# Reading a nanobody interface on the flavodoxin WrbA, one substitution at a time

The target is the multimeric flavodoxin WrbA from Deinococcus, and the binder is a nanobody, a single antibody domain that meets its target mainly through three loops, CDR1, CDR2 and CDR3. The chosen site poses a mixed chemical problem. Greasy patches on a helix and a neighboring strand sit among acidic side chains, exposed backbone and a charged tail. A binder has to cover the greasy parts without stranding the polar ones, and it has to answer the negative charge.

Both the complexes and the verdicts on binding described here are computed, not measured in a laboratory. Residues are numbered sequentially along each chain, so the nanobody numbers do not follow an antibody scheme.

Target sequence: MHHVLFLVASARQDGNTEQIARLTAQGLPEGTGTSWVRLRDYPLPPFEDQRHTTDVYPWPEGAAETLLDVTLAASDIAFVAPVYWYSVPTDLKRYLDEWSAWLRVPGLQFKEQMQDKHFWTIANSAGKPEHAQPMLESLRLCAHYFGARVMGELLGNGSKPGDALNDPAVSAAAQRFFRTHLPAAEAREG

Starting nanobody: EVQLVESGGGLVQPGGSLRLSCAASGGTIRHFQAGWFRQAPGKEREFVAAIIAVLGDTAYADSVKGRFTISADNSKNTAYLQMNSLKPEDTAVYYCAKILTPSNIDWGQGTLVTVSS

Folding the sequences together gives this model.
Amino acid sequence: MHHVLFLVASARQDGNTEQIARLTAQGLPEGTGTSWVRLRDYPLPPFEDQRHTTDVYPWPEGAAETLLDVTLAASDIAFVAPVYWYSVPTDLKRYLDEWSAWLRVPGLQFKEQMQDKHFWTIANSAGKPEHAQPMLESLRLCAHYFGARVMGELLGNGSKPGDALNDPAVSAAAQRFFRTHLPAAEAREG
Amino acid sequence: EVQLVESGGGLVQPGGSLRLSCAASGGTIRHFQAGWFRQAPGKEREFVAAIIAVLGDTAYADSVKGRFTISADNSKNTAYLQMNSLKPEDTAVYYCAKILTPSNIDWGQGTLVTVSS
Repeated sequence: MHHVLFLVASARQDGNTEQIARLTAQGLPEGTGTSWVRLRDYPLPPFEDQRHTTDVYPWPEGAAETLLDVTLAASDIAFVAPVYWYSVPTDLKRYLDEWSAWLRVPGLQFKEQMQDKHFWTIANSAGKPEHAQPMLESLRLCAHYFGARVMGELLGNGSKPGDALNDPAVSAAAQRFFRTHLPAAEAREG
Repeated sequence: EVQLVESGGGLVQPGGSLRLSCAASGGTIRHFQAGWFRQAPGKEREFVAAIIAVLGDTAYADSVKGRFTISADNSKNTAYLQMNSLKPEDTAVYYCAKILTPSNIDWGQGTLVTVSS
């Protein structure tokens, strides 16, 4: 059964991007689990690159441990990110930077555990659609590094809170977003 | 490699309750979606419930919603399925599962639950 981790990086609760994401979740197949993680609620310090000061990274603790655990446990990762200056918001970038540490935790095998996960992006840009493309491409490259699959991308166009869902095309696309791309999978016998 | 050992199956009358346990070893339950599937004779294995243990988020098949509760105890590295208001159609072999993706599931050996008078 799929489990979708929604990583919410928006700077404002109930903003356009999160509203779009909540609507997409209503279209998930029956029995699909969800976790909603607002990255702001799991504060990470600025990333420190310790490759030249230690050979061994410790197992993460606190907020980083929770983020690692839920990242590993989910089959699907949905980035819920408005476009800020053609890029990911700060909180999402801090989360992505931690992947560099997780790659170096002995025994974790983070790259191997991320392989074959499904990546989704739910974004919002008040400007032209091309303004979102650098952010979308950066996330696609992250997926490709791990051998994860980019399953779908949804781009809203709202400026003020609530604007994105007033667009019938965005609302309709959101409601079918996962159903169009997420086939039912059969359980394997062990 | 994570190994899963189910326990708690047995014979129970309709309307009764049973609690299944799934003890994990060789890995931590926090790092995967733990689930329960079941297979009645002559039927395909079907999803029952799943949990993301670190956050406690759950999912249920419609046929068991309101009657079954999945939970996890991270300190015991164990997932539980509390089954209430049991019906004869709940009779099946129940499998604990480590769910990596819908197409990549590691199974326990199963425990039989029989609901009959």

In the starting model, CDR1 lies over the target's helix, where the binder's Arg30 and His31 both meet Asp69. CDR2 runs along the helix and the strand beside it, reaching His3, Ser35, Val70 and Ala73. CDR3 approaches Met1 and His2, while framework residues such as Arg45 and Trp107 touch the target's tail near Glu189. This design is the first baseline. Each mutant below is compared with the baseline of the moment, which is replaced only when a mutant is predicted to do better.

## The acidic helix and its greasy neighbors

The first mutant carries H31F, in CDR1. As a result of H31F, predicted affinity decreases sharply, and the baseline stays. His31 rests against the target's Trp59, Asp69 and Leu72 and hydrogen-bonds to Asp69. The model does not place Phe31 with confidence, so its new contacts cannot be read. A likely reason for the drop is that phenylalanine, though aromatic like histidine, has no polar group to offer the acid.

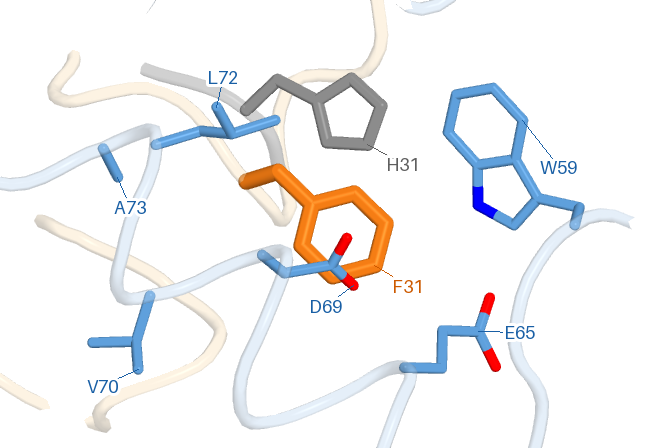
H31F in close-up, laid onto the baseline's pose, with the old side chain in gray, the new one in orange and target residues including Trp59, Asp69 and Leu72 in blue. Dashes in these pictures mark polar contacts in a single prediction; a bond that most other predictions lack is treated as absent in the text.

The next mutant carries L100Y, in CDR3. With L100Y in place, the target is predicted to be engaged about as well as by the baseline, which is kept. Leu100 only grazes the target's Ser75, and Tyr100 does little more, brushing Ala74 and Ser75. The swap brings a larger, aromatic side chain with a hydroxyl, but probably matters little because so little of either residue meets the target.

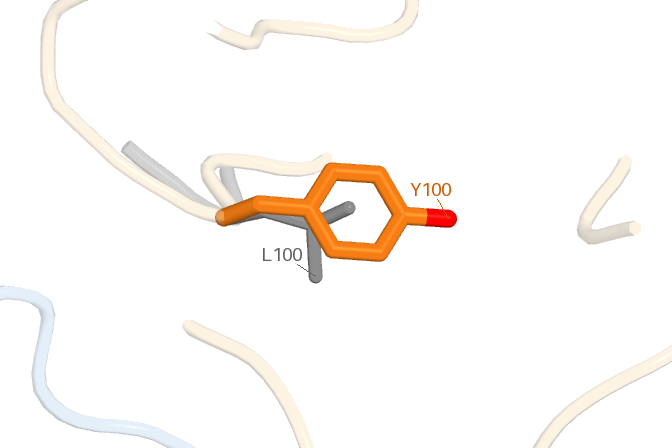
L100Y in close-up, with no target residue near enough to be drawn.

I52L follows, in CDR2. For the I52L variant, predicted affinity for the target relative to the baseline rises by a large margin, and the mutant becomes the new baseline. Ile52 lies against the target's His3 and Ala73, and Leu52 does the same. The two side chains are equally greasy and contain the same atoms, differing only in where they branch. An aliphatic residue plainly suits this patch, but the listed contacts do not explain why the modelled gain is so large.

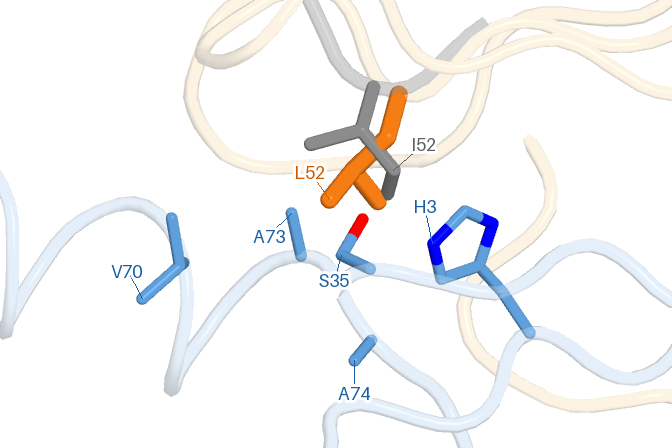
I52L in close-up, with the target's His3, Ser35, Val70, Ala73 and Ala74.

The next substitution, H31R, returns to CDR1. As a result of H31R, predicted affinity increases, and Arg31 joins Leu52 in the baseline. Arg31 keeps the contacts with the target's Trp59, Asp69 and Leu72, but a salt bridge to Asp69 replaces the hydrogen bond. Elsewhere, the binder's Pro102 now touches the target's Met1. The probable reason is charge: arginine is reliably positive, whereas histidine is mostly neutral at ordinary pH. That also fits the poor prediction for uncharged Phe31.

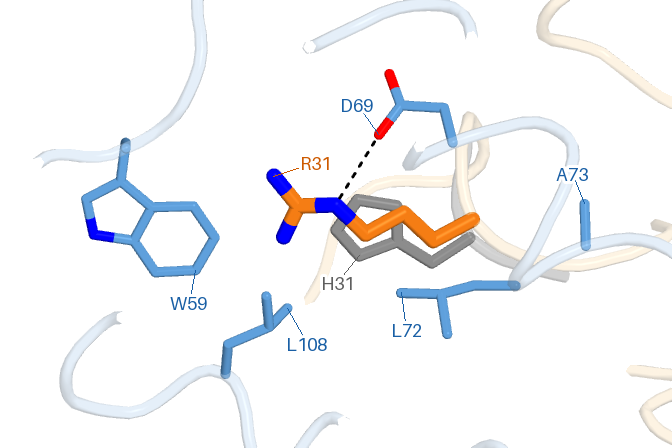
H31R in close-up, with target residues including Trp59, Asp69, Leu72 and Ala73.

## The CDR3 tip and the strand under CDR2

The next mutant carries P102F, near the tip of CDR3. With P102F in place, the target is predicted to be engaged worse than by the baseline, which stays. Pro102 sits against the target's Met1 and His2. Phe102 keeps His2 and reaches His118 but gives up Met1. Nearby, the binder's Ile99 moves onto Met1, and Gln33 loses its hydrogen bond to the Met1 backbone. The larger ring seems to buy its new contact by disturbing its neighbors.

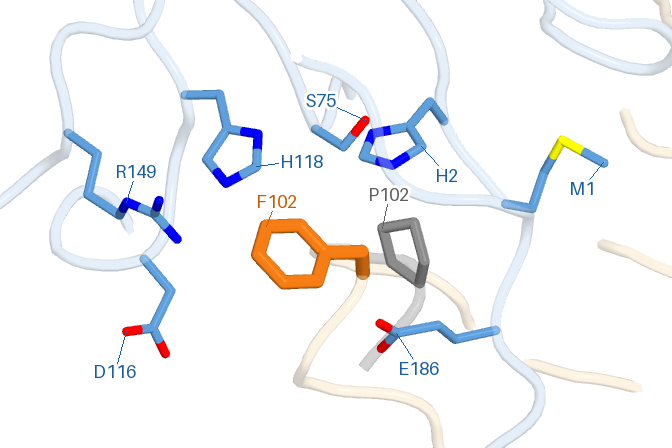
P102F in close-up, with target residues including Met1, His2, Ser75 and His118.

Three CDR2 substitutions come together next: L52Y, L55Y and D57M. For this triple variant, predicted affinity for the target relative to the baseline falls a long way, and the baseline is unchanged. Before the change, Leu52 covers the target's His3 and Ala73, Leu55 covers Val70, and Asp57 touches Ser35 and hydrogen-bonds to it. None of the three replacements is placed confidently. The mutant puts bulkier, more polar side chains on greasy ground and removes an acid beside a serine. Either change could hurt, and this mutant cannot say which does.

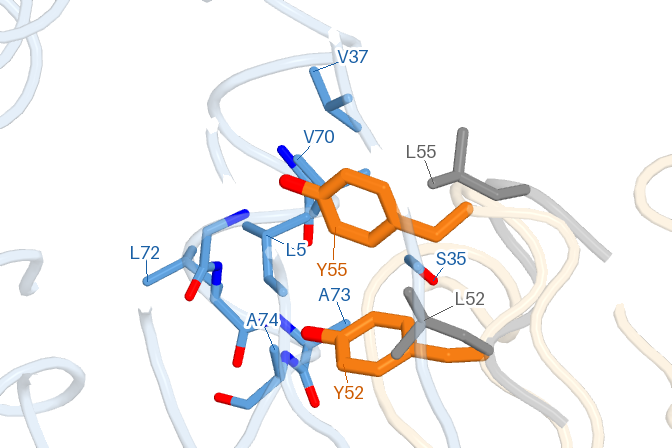
L52Y and L55Y in close-up, laid onto the baseline's pose, with target residues including Ser35, Val70, Leu72 and Ala73.

D57H then changes one of those CDR2 positions alone. As a result of D57H, predicted affinity decreases sharply, so Asp57 remains in the baseline. His57 still touches the target's Ser35 and still hydrogen-bonds to it, so the contacts do not account for the loss. One possibility is that the negative charge of aspartate matters here, since histidine and methionine both lack it.

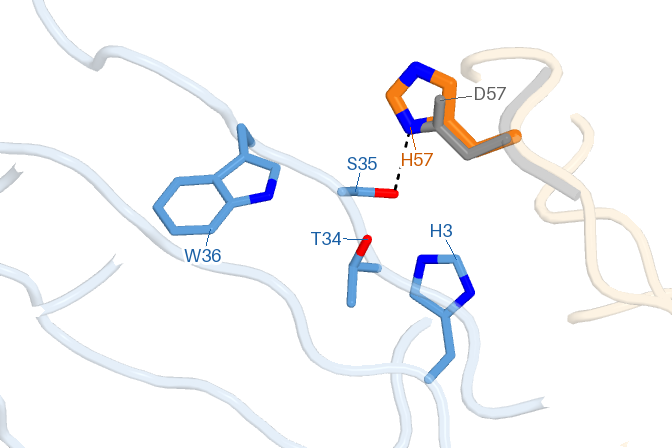
D57H in close-up, with the target's His3, Thr34, Ser35 and Trp36.

The next mutant carries L100R, in CDR3. With L100R in place, the target is predicted to be engaged about as well as by the baseline, which is retained. Leu100 lightly meets the target's Leu72, Ala74 and Ser75, while Arg100 meets only Ser75, again lightly. The binder's Ile99 gains contact with Met1. As with Tyr100, the side chain probably has too little hold on the target to shift the prediction.

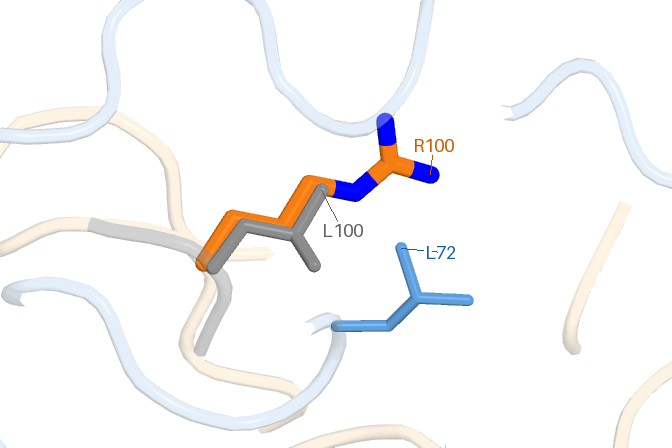
L100R in close-up, with the target's Leu72.

## The target's first residues and the strand edge

Q33L is next, in CDR1. For the Q33L variant, predicted affinity for the target relative to the baseline stays about level, and the baseline does not change. Gln33 lies on the target's His3 and hydrogen-bonds to the backbone of Met1. Leu33 loses that bond but covers both Met1 and His3. A greasy contact appears to replace a polar one at no clear modelled cost.

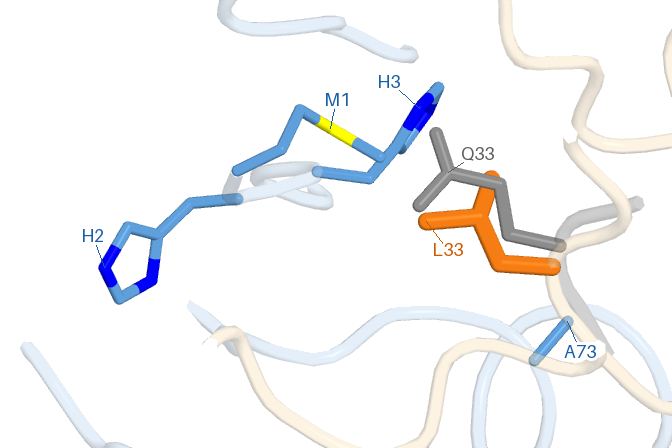
Q33L in close-up, with the target's Met1, His2, His3 and Ala73.

The next mutant carries A59Q, at the end of CDR2. As a result of A59Q, predicted affinity decreases, and Ala59 is kept. Ala59 skims the target's Gly31, Thr32 and Gly33. Gln59 makes a hydrogen bond to the backbone of Gly33, and the binder's Gln33 gains one to His3. The added bonds do not explain a worse prediction. The cost may lie in fitting a longer, polar side chain where a small one sat.

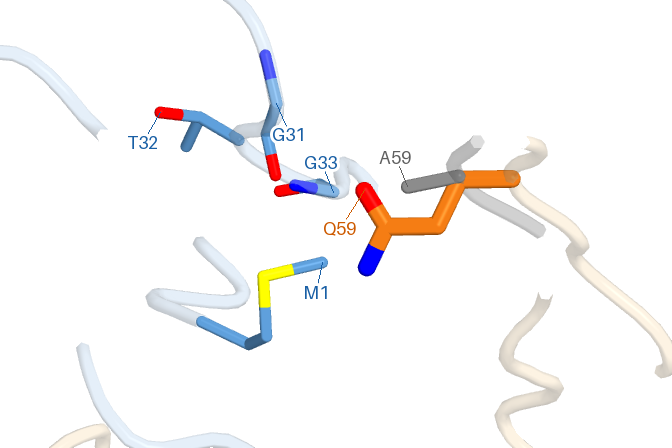
A59Q in close-up, with the target's Met1, Gly31, Thr32 and Gly33.

Another mutant combines three substitutions: Q33L in CDR1, with L100R and N104R in CDR3. With all three in place, the target is predicted to be engaged about as well as by the baseline, which stays. Leu33 again exchanges the Met1 backbone bond for contact with Met1 and His3, and Arg100 again only skims Ser75. Asn104 had a slight contact with the target's Asp116, but Arg104 finds no lasting partner, and the binder's Pro102 leaves Met1. Extra positive charge seems to bring little when it settles on no acid.

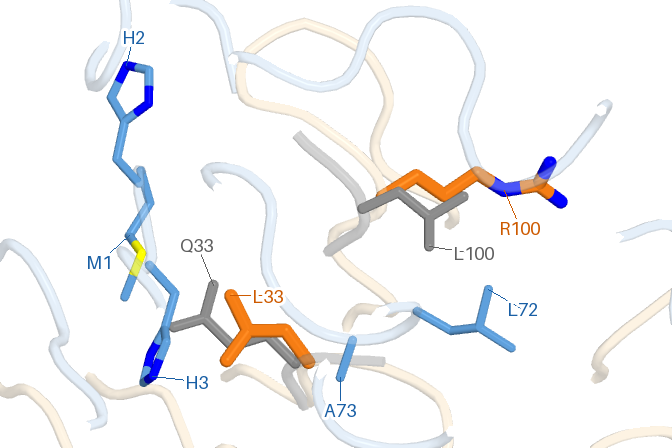
Q33L and L100R in close-up, with the target's Met1, His2, His3, Leu72 and Ala73.

F32V comes next, in CDR1. For the F32V variant, predicted affinity for the target relative to the baseline falls, and Phe32 is retained. Both Phe32 and Val32 meet the target's Ala73 only lightly, and the binder's Ile99 even gains contact with Met1. The contacts therefore do not explain the loss. Valine is smaller and not aromatic, which may matter within the nanobody itself.

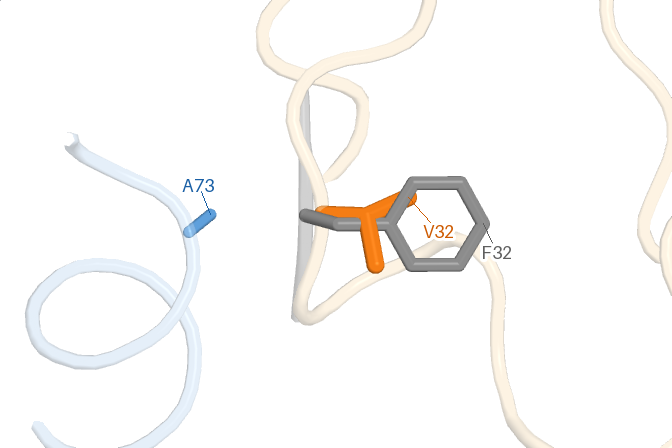
F32V in close-up, with the target's Ala73.

## The charged tail and the CDR3 rim

The next mutant carries S103T, in CDR3. As a result of S103T, predicted affinity roughly holds, and the baseline is unchanged. Ser103 has slight contact with the target's Glu186 and Arg188, whereas Thr103 settles against Arg188. The backbone of the binder's Asp62 also gains a hydrogen bond to Glu30. One additional methyl group is a small change, and the prediction treats it as one.

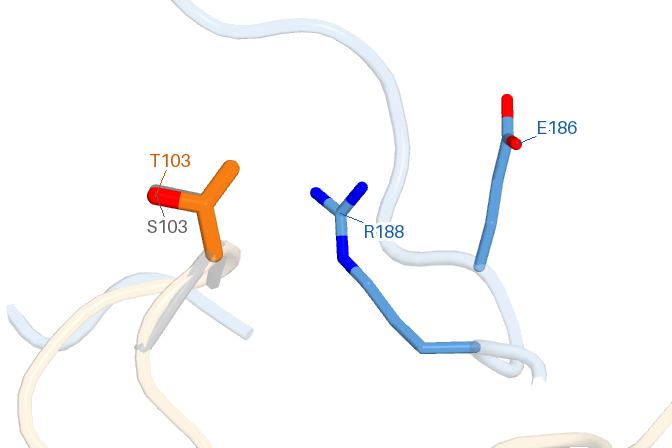
S103T in close-up, with the target's Glu186 and Arg188.

Another triple mutant joins Q33L in CDR1 to I99G and L100R in CDR3. With these in place, the target is predicted to be engaged better than by the baseline, and all three substitutions enter the new one. Leu33 covers the target's Met1 and His3, and its backbone bonds with that of Ala73. Gly99, like Ile99, just reaches Met1 and Ala73. Arg100 now lies against Gln113 and hydrogen-bonds to its backbone, while Arg100's own backbone bonds to Lys117. The binder's Phe37 and Ala50 gain Met1 and Phe47 gains Gly31, though Pro102 loses Met1. Glycine's small size may give CDR3 room to settle differently, but I99G is never tested alone, so the gain belongs to the set.

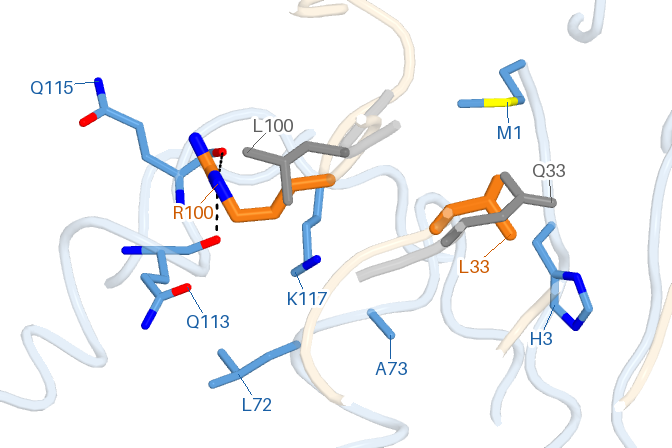
Q33L and L100R in close-up, with target residues including Met1, His3, Ala73, Gln113 and Lys117.

The next mutant carries L52V, in CDR2. For the L52V variant, predicted affinity for the target relative to the baseline stays about level, and Leu52 is kept. Val52 covers the same His3 and Ala73 as Leu52, and the binder's Val54 gains contact with Thr66. The patch appears to accept either compact, greasy side chain.

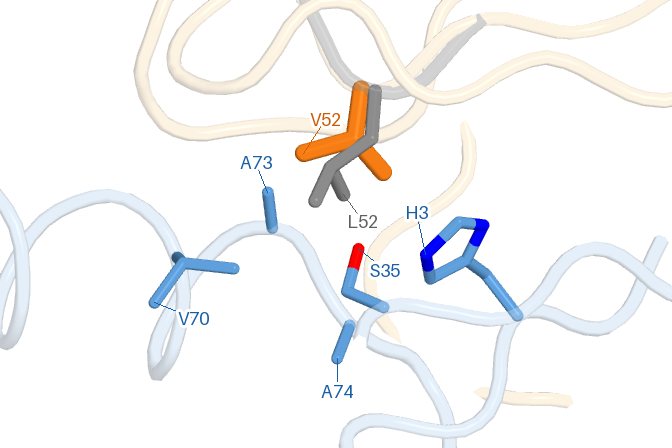
L52V in close-up, with the target's His3, Ser35, Val70, Ala73 and Ala74.

## The assembled interface

The best design overall is the baseline that now stands, carrying H31R, Q33L, I52L, I99G and L100R. It is predicted to bind far better than the starting nanobody, and its modelled interface is confident.

Best design: EVQLVESGGGLVQPGGSLRLSCAASGGTIRRFLAGWFRQAPGKEREFVAAILAVLGDTAYADSVKGRFTISADNSKNTAYLQMNSLKPEDTAVYYCAKGRTPSNIDWGQGTLVTVSS

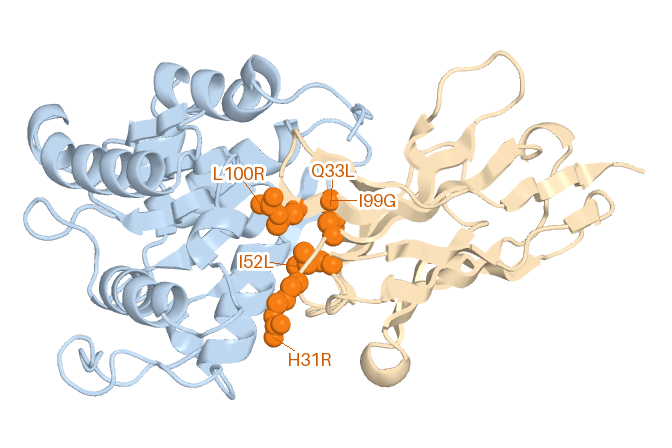
The whole complex, with the target in pale blue, the binder in pale orange and the side chains that differ from the start as orange spheres.

## What this site wants from a binder

The predictions favor positive charge over the target's acidic helix. Arginine at position 31 pairs with Asp69 beside Arg30, which reaches both Glu65 and Asp69; histidine is predicted to do less well, and phenylalanine much worse.

Under CDR2, the predictions favor compact, greasy side chains. Leucine or valine suits position 52, against His3 and Ala73, with isoleucine ranked well below leucine. Val54 and Leu55 cover Val70, but tyrosine at 55 was tried only alongside other changes. Aspartate is best kept at 57, near Ser35, and a small alanine at 59. Phe32 and Pro102 are also worth keeping, since the one replacement tried at each is predicted to be worse.

Other positions are more forgiving. Position 33 accepts glutamine or leucine near Met1. Position 100 tolerates leucine, tyrosine or arginine, and arginine finds firm partners only in the set that includes Gly99. Serine and threonine look equivalent at 103.

What to avoid is bulk where the fit is close, lost charge at 31 or 57, and the assumption that one more hydrogen bond must help: Gln59 gains one and is still predicted to bind less well.